# Mutating a minibinder against Parkin coregulated gene protein

The target was Parkin coregulated gene protein isoform X7, and the binder was a helical minibinder of 91 residues.

Target sequence: MFQDGRRLRTEGFTVKATMKNSVVEIEKLDYHHYLPLFFDGLCETVHPYEFFARQGVHDMLEHGGSKIQPVIPQLIIPIKNALNTRNRQVICTTLKVLQHLVMSGDMVGEALVPYYRQILPILNIFKNMNINSGDGIDYSQQKRENIGDLIQETLEVFERYGGEDAFINIKYMVPTYESCMIN

Starting design: ESFKELLLALLAKLANEPKFKAALKAFLRLLAKFSKNFKERFKKFLDAVKEFADDDAKEIIEKLRDAVDDFDDEEADEAKEIAEEVLEELD

Predicted starting complex, target first:
Amino acid sequence: MFQDGRRLRTEGFTVKATMKNSVVEIEKLDYHHYLPLFFDGLCETVHPYEFFARQGVHDMLEHGGSKIQPVIPQLIIPIKNALNTRNRQVICTTLKVLQHLVMSGDMVGEALVPYYRQILPILNIFKNMNINSGDGIDYSQQKRENIGDLIQETLEVFERYGGEDAFINIKYMVPTYESCMIN
Amino acid sequence: ESFKELLLALLAKLANEPKFKAALKAFLRLLAKFSKNFKERFKKFLDAVKEFADDDAKEIIEKLRDAVDDFDDEEADEAKEIAEEVLEELD
């Protein structure tokens, strides 16, 4: 019998419905269910779906701790889909989410390294287009959200949090990337 | 017109779209699980859904927003429990 919210709803569902090992799996399943769901929403451009996706992702990343790293494999397709929209706002939002992701928990950045080949190649298109201006002044530098600058910033965060293999794997996928690890 | 009744009424009005319903339920559940900043996060949630709510839903949202502004920590904790209970009642 439900009360006016003074009880935990269905403790059996989150705690009792599972044995001791199952409780761990249910908590793991919660992140395995919800984090990819919100990541799927990163390609949304229609309010309020865009707001729910962005806010939900950042909230889960802020509070997830050790629950985040195991979910990484399930986030790759949502991330690819968002980057492949080729929509500047979606890409910029996704890049900011990726920075938060690799900073959100221990070993998360390292867990992402094997997937760089699926998510980084598209960034070359936008980085290379910024190089083509040729006059040394880029129109997008007048905006604080220059996509080329955001890409560089994101790759620097990946290198910082991705462990010893990060740089070479970034460089392989984004040949124009210059390391930030100069003391 | 308790906090629970207002929340149930709002969710019923906003859950007409299947994709939106799933996202809304998922987001509200995350709100209910986070122990910090519930009031601020819930108000941000209300502000977001208000932008596409009809006049009846906007009125409910304003009542919920006003109620949450006055919550102390115990009332905020109870509201989180109520939100979880409401989610179970809304399939």

The structures here were computed, and every outcome reflects a predicted interface rather than a measured affinity.

The starting design rested on the target through its second and third helices. Binder F20, A23, L24, F27, L30, F45 and V49 covered a largely hydrophobic patch that included target F38, Y49, F51 and F52. Around it, binder K19, K33 and R41 formed salt bridges with target E44, D30 and D59, respectively. Each mutant was compared with the working design, the best one so far.

## F27Y

The F27Y mutant was predicted to bind better and became the working design. In helix 2, the tyrosine kept the phenylalanine's packing against target F51, F52, Q55 and G56, but left F38. The pose shifted, bringing binder K33 against target I26. A hydroxyl may suit this partly polar site, although no new hydrogen bond explained the gain.

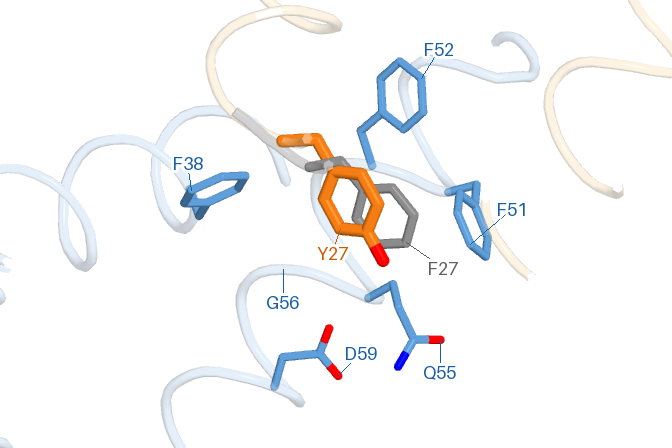
F27Y is shown among target F38, F51, F52, Q55, G56 and D59, with the old side chain gray, the new one orange and target residues blue. In every panel, a dashed line is a polar contact in that particular model; the text goes by what most predictions agree on, which may be fewer bonds.

## F20Y

With F20Y, the binder was predicted to bind worse, so the mutation was dropped. Binder F20, in helix 2, had packed against target P48, Y49 and F52 and made a backbone hydrogen bond to Y49. The mutant could not be placed reliably. Perhaps this arrangement left little room for a hydroxyl.

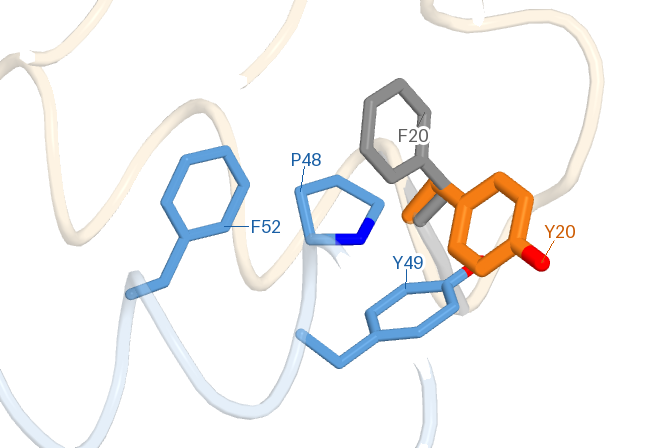
F20Y is overlaid on the earlier pose, beside target P48, Y49 and F52.

## L24F and F34L

Together, L24F and F34L were predicted to bind better, and both were kept. Binder F24 only grazed target F52, against which the leucine had packed. In the loop after helix 2, binder L34 retained target D59 and H63 but lost M60. The pose moved, and binder K19 gained packing on target Y49. Both mutated positions made less contact, leaving the improvement unexplained.

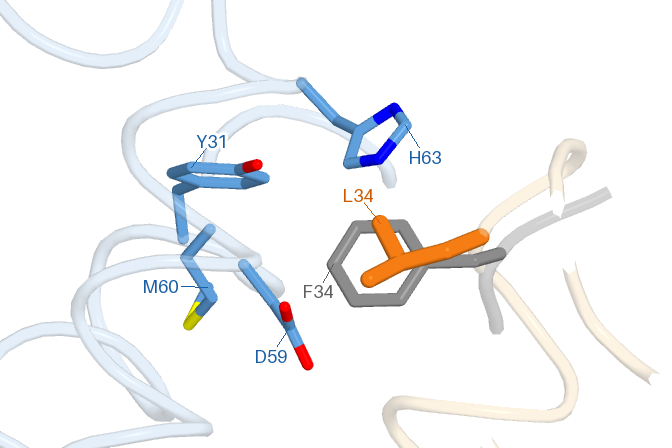
F34L is shown with target Y31, D59, M60 and H63.

## K19M, L34T, K36L and K44Y

This mutant was predicted to bind far worse and was discarded. No reliable pose emerged. Methionine could not reproduce binder K19's salt bridge with target E44, and threonine offered less hydrophobic surface where binder L34 had met target D59 and H63. Binder K36 and K44 had made only marginal contact. Losing the charge pair may have mattered, but no mutation was isolated.

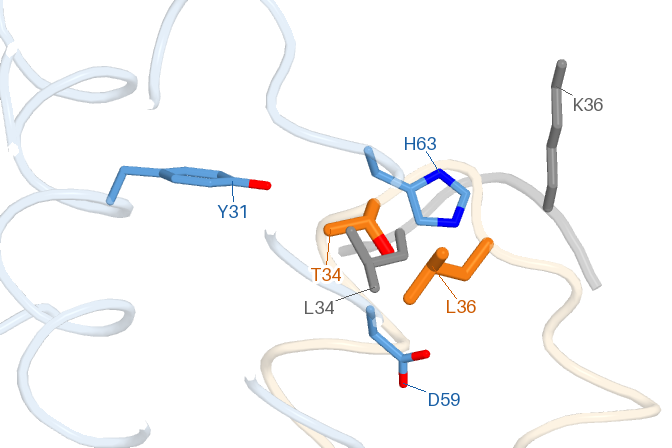
L34T and K36L are overlaid on the earlier pose, near target Y31, D59 and H63.

## K19R, K33G, K44T and D91N

These mutations gave a design predicted to bind worse, and none was retained. Binder R19 preserved the salt bridge with target E44 and the packing on Y49, while binder T44 settled against target F51, which the lysine had only brushed. Binder positions 33 and 91 had little contact before or after. The pose shifted, but the contacts offered no clear cause for the decline.

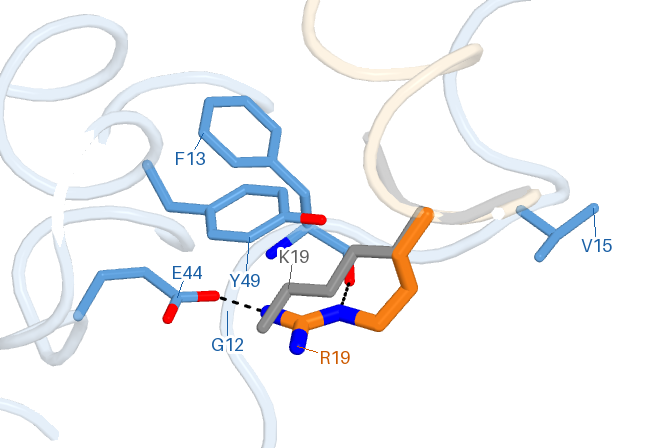
K19R is shown near target G12, F13, V15, E44 and Y49, with the old binder overlaid on the new pose.

## R41K

R41K was predicted to bind better and joined the working design. From helix 3, the arginine had formed salt bridges with target D59 and E62. In a shifted pose, the lysine paired with D59 alone and also packed against it. The slimmer side chain may have fitted more closely while keeping the complementary charge.

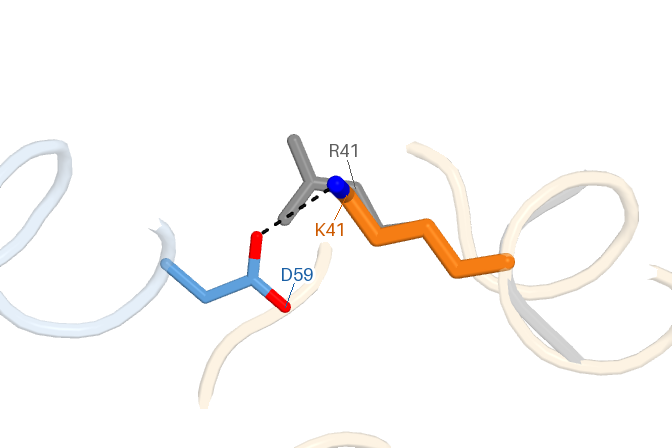
R41K is shown beside target D59, with the old binder overlaid on the new pose.

## F20R, R29Q, L30V and K33G

This combination in helix 2 was predicted to bind far worse and was set aside. Binder R20 kept target Y49 but lost P48 and F52, and binder V30 kept target F38 but lost G56 and M60. Binder Q29 gave up the hydrogen bond to target Y34, as did binder G33 to the backbone of target E27. Thinner packing and fewer hydrogen bonds probably shared the blame.

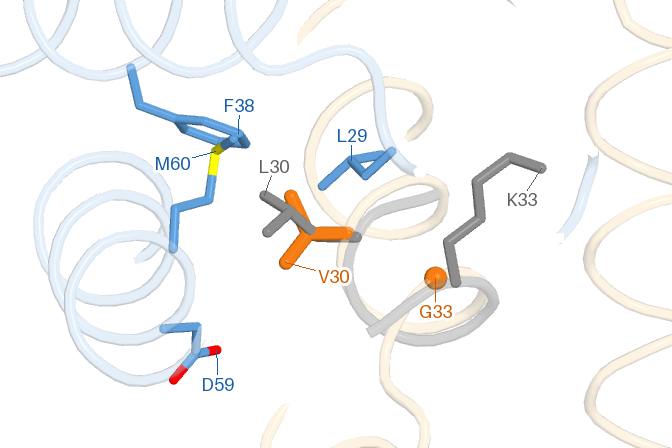
L30V and K33G are shown near target L29, F38, D59 and M60, with the old binder overlaid on the new pose.

## F20Y, K33G, L34N and F52T

The mutant carrying these changes was predicted to bind far better and became the working design. In a new pose, binder Y20 hydrogen-bonded to target E44 and packed on Y49. Binder G33 formed a backbone-to-backbone hydrogen bond with target I26, an approach that glycine's lack of a side chain may have eased. Binder N34 largely withdrew from the target, and binder T52 met target H47 where the phenylalanine had met P48. The binder's N-terminus also gained backbone hydrogen bonds with target T14.

F20Y and K33G had each appeared in poorer mutants, so any benefit from them apparently depended on the accompanying residues and pose.

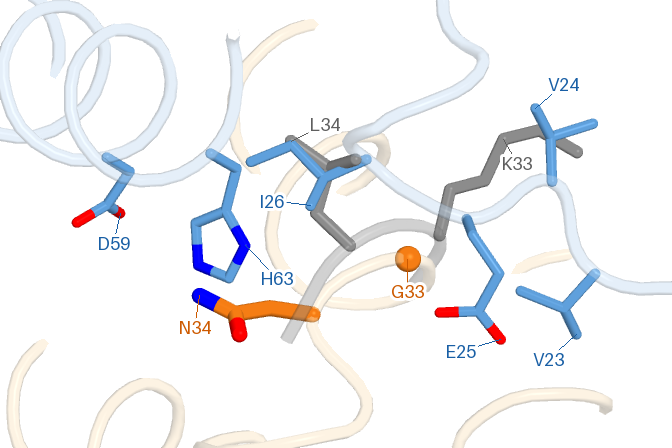
K33G and L34N are shown near target V23, V24, E25, I26, D59 and H63, with the old binder overlaid on the new pose.

## A23I, F24L, A48V and E81L

This set was predicted to bind better and was carried forward. Where binder A23 had scarcely reached target F52, isoleucine packed against F38, Y49, F52 and A53. The restored binder L24 kept target F52 but lost Y49, and binder V48 retained alanine's contacts with target H47 and F51. In helix 5, binder L81 replaced glancing contacts with packing on target S22 and V23. The added hydrophobic burial plausibly outweighed the loss of the N-terminal hydrogen bonds.

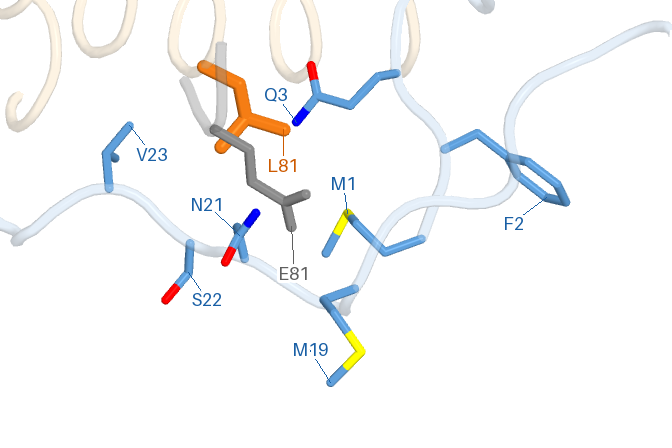
E81L is shown with target M1, F2, Q3, M19, N21, S22 and V23.

## I23F, L24F, K41T and K80F

The resulting design was predicted to bind far worse and was rejected. Binder F23 added target L37 to its contacts and binder F24 added target Y49, but binder Y27 and K44 lost target F51 as the pose moved. Binder T41 forfeited the salt bridge with target D59, and binder F80 found no lasting partner. The missing charge or crowding by adjacent rings could have been responsible.

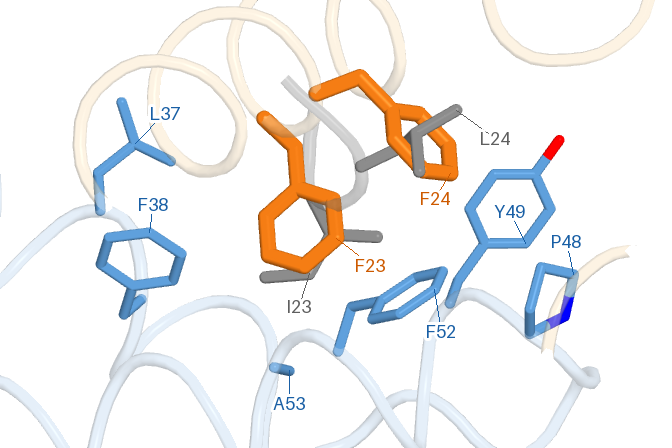
I23F and L24F are shown with target L37, F38, P48, Y49, F52 and A53.

## I23L, Y27Q, V49L and E84W

This mutant was predicted to bind worse, leaving the working design unchanged. Binder Q27 touched only target F52, whereas tyrosine had also covered F38, F51, Q55 and G56. Binder L23 lost target F52, and binder L49 lost target P48. Binder W84 added target V24, but that peripheral gain apparently could not offset the thinner central packing.

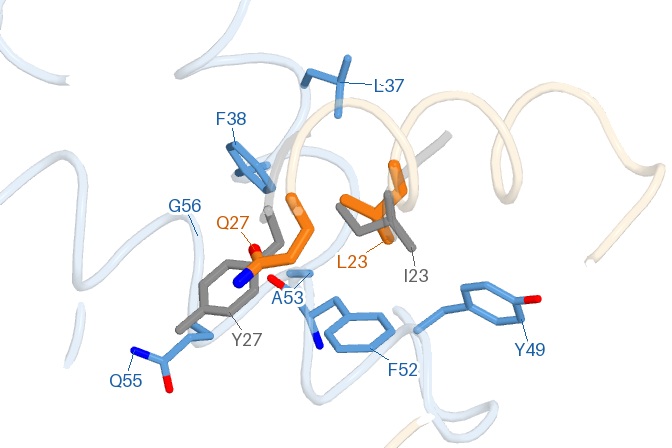
I23L and Y27Q are shown with target L37, F38, Y49, F52, A53, Q55 and G56.

## L30V and A32I

The pair was predicted to bind about equally well and was not adopted. Binder V30 kept target I26, F38 and M60, trading G56 for D59, while binder I32 packed on target V23, which alanine had only grazed. Unlike the earlier mutant containing L30V, this one preserved most of that position's packing, which may explain the tolerance.

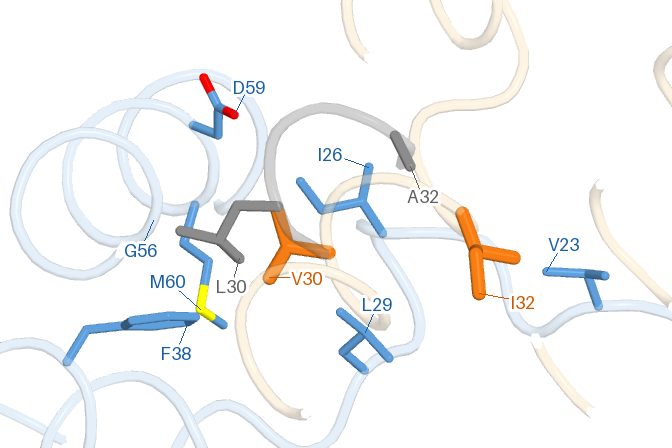
L30V and A32I are shown with target V23, I26, L29, F38, G56, D59 and M60.

## N34M, V49Q, L81M and E84R

With these mutations the design was predicted to bind worse, and they were dropped. Binder M34 gained target D59, and binder R84 hydrogen-bonded to the backbone of target S22. However, binder Q49 lost target P48, binder M81 lost target V23, and the shifted pose drew binder I23 away from target F38, Y49 and A53. The new contacts seemingly did not compensate.

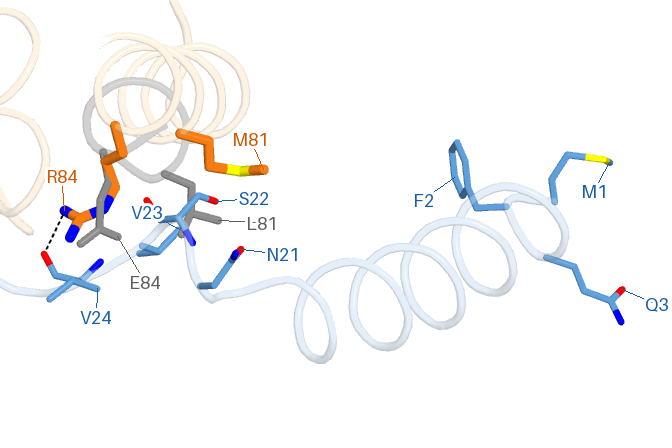
E84R and L81M are shown with target M1, F2, Q3, N21, S22, V23 and V24.

## V49S

V49S was predicted to bind much like the working design, which kept its valine. The serine in helix 3 barely reached target P48 and F52, against which valine had packed, while neighboring binder V48 picked up P48. Binder I23 again lost target F38, Y49 and A53, so that loss alone probably did not explain the previous decline.

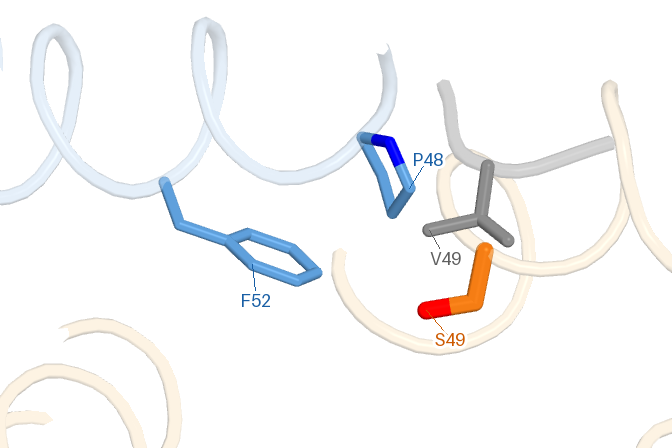
V49S is shown beside target P48 and F52.

## L14F, Y20F, Y27F and G33K

This mutant was predicted to bind far worse and was discarded. In helix 1, binder F14 lost the backbone hydrogen bond to target Y49, and binder K33 lost the one to target I26. Binder F20 traded target V46 for P48, while binder F27 lost target F51. Reversing earlier changes together may have undone the pose they supported, though their individual effects remained unknown.

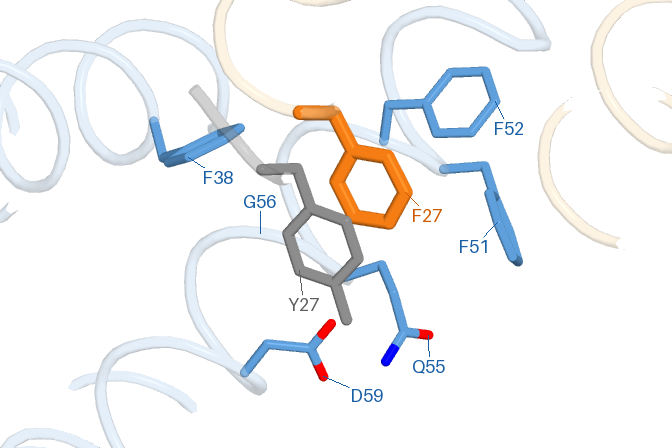
Y27F is shown with target F38, F51, F52, Q55, G56 and D59.

## The final design

The best design came from the A23I, F24L, A48V and E81L mutant. It was predicted to bind far better than the start, with a confidently modelled interface, and differed from it by F20Y, A23I, F27Y, K33G, F34N, R41K, A48V, F52T and E81L.

Final sequence: ESFKELLLALLAKLANEPKYKAILKAYLRLLAGNSKNFKEKFKKFLDVVKETADDDAKEIIEKLRDAVDDFDDEEADEAKLIAEEVLEELD

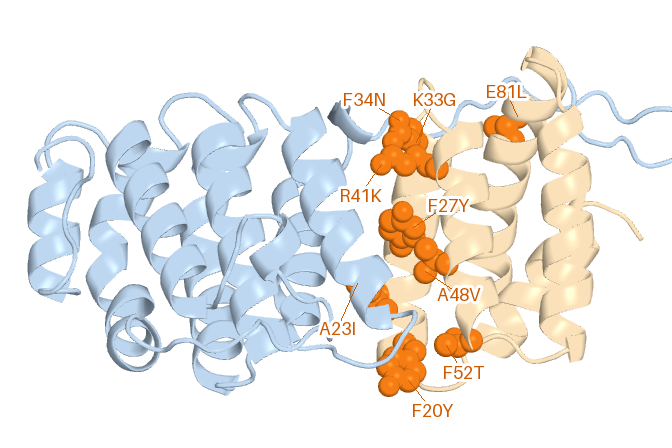
The whole final complex is shown with the target pale blue, the binder pale orange and side chains that differ from the start as orange spheres.

## What this target wants from a binder

The predictions favored hydrophobic coverage of target F38, Y49, F51 and F52, chiefly by binder I23, L24, Y27 and L30, supported by F45 and V48 from helix 3. Tyrosine at binder position 27 and lysine at 41, facing target D59, had the clearest support, because each improved predicted binding on its own.

Other preferences came from combinations. The best design kept a positive charge at binder position 19 for target E44, used tyrosine at 20 against target Y49, and placed glycine at 33 against the backbone of target I26. Leucine at binder position 81 extended the interface to target S22 and V23, while binder position 49 tolerated serine.

The predictions disfavored mutants that removed the charge at binder position 19 or 41, replaced the ring at 27 with glutamine, or put arginine at 20 or phenylalanines at both 23 and 24, although each of these came with other mutations. Extra contacts did not guarantee better predicted binding, and a mutation's value could depend on its neighbors.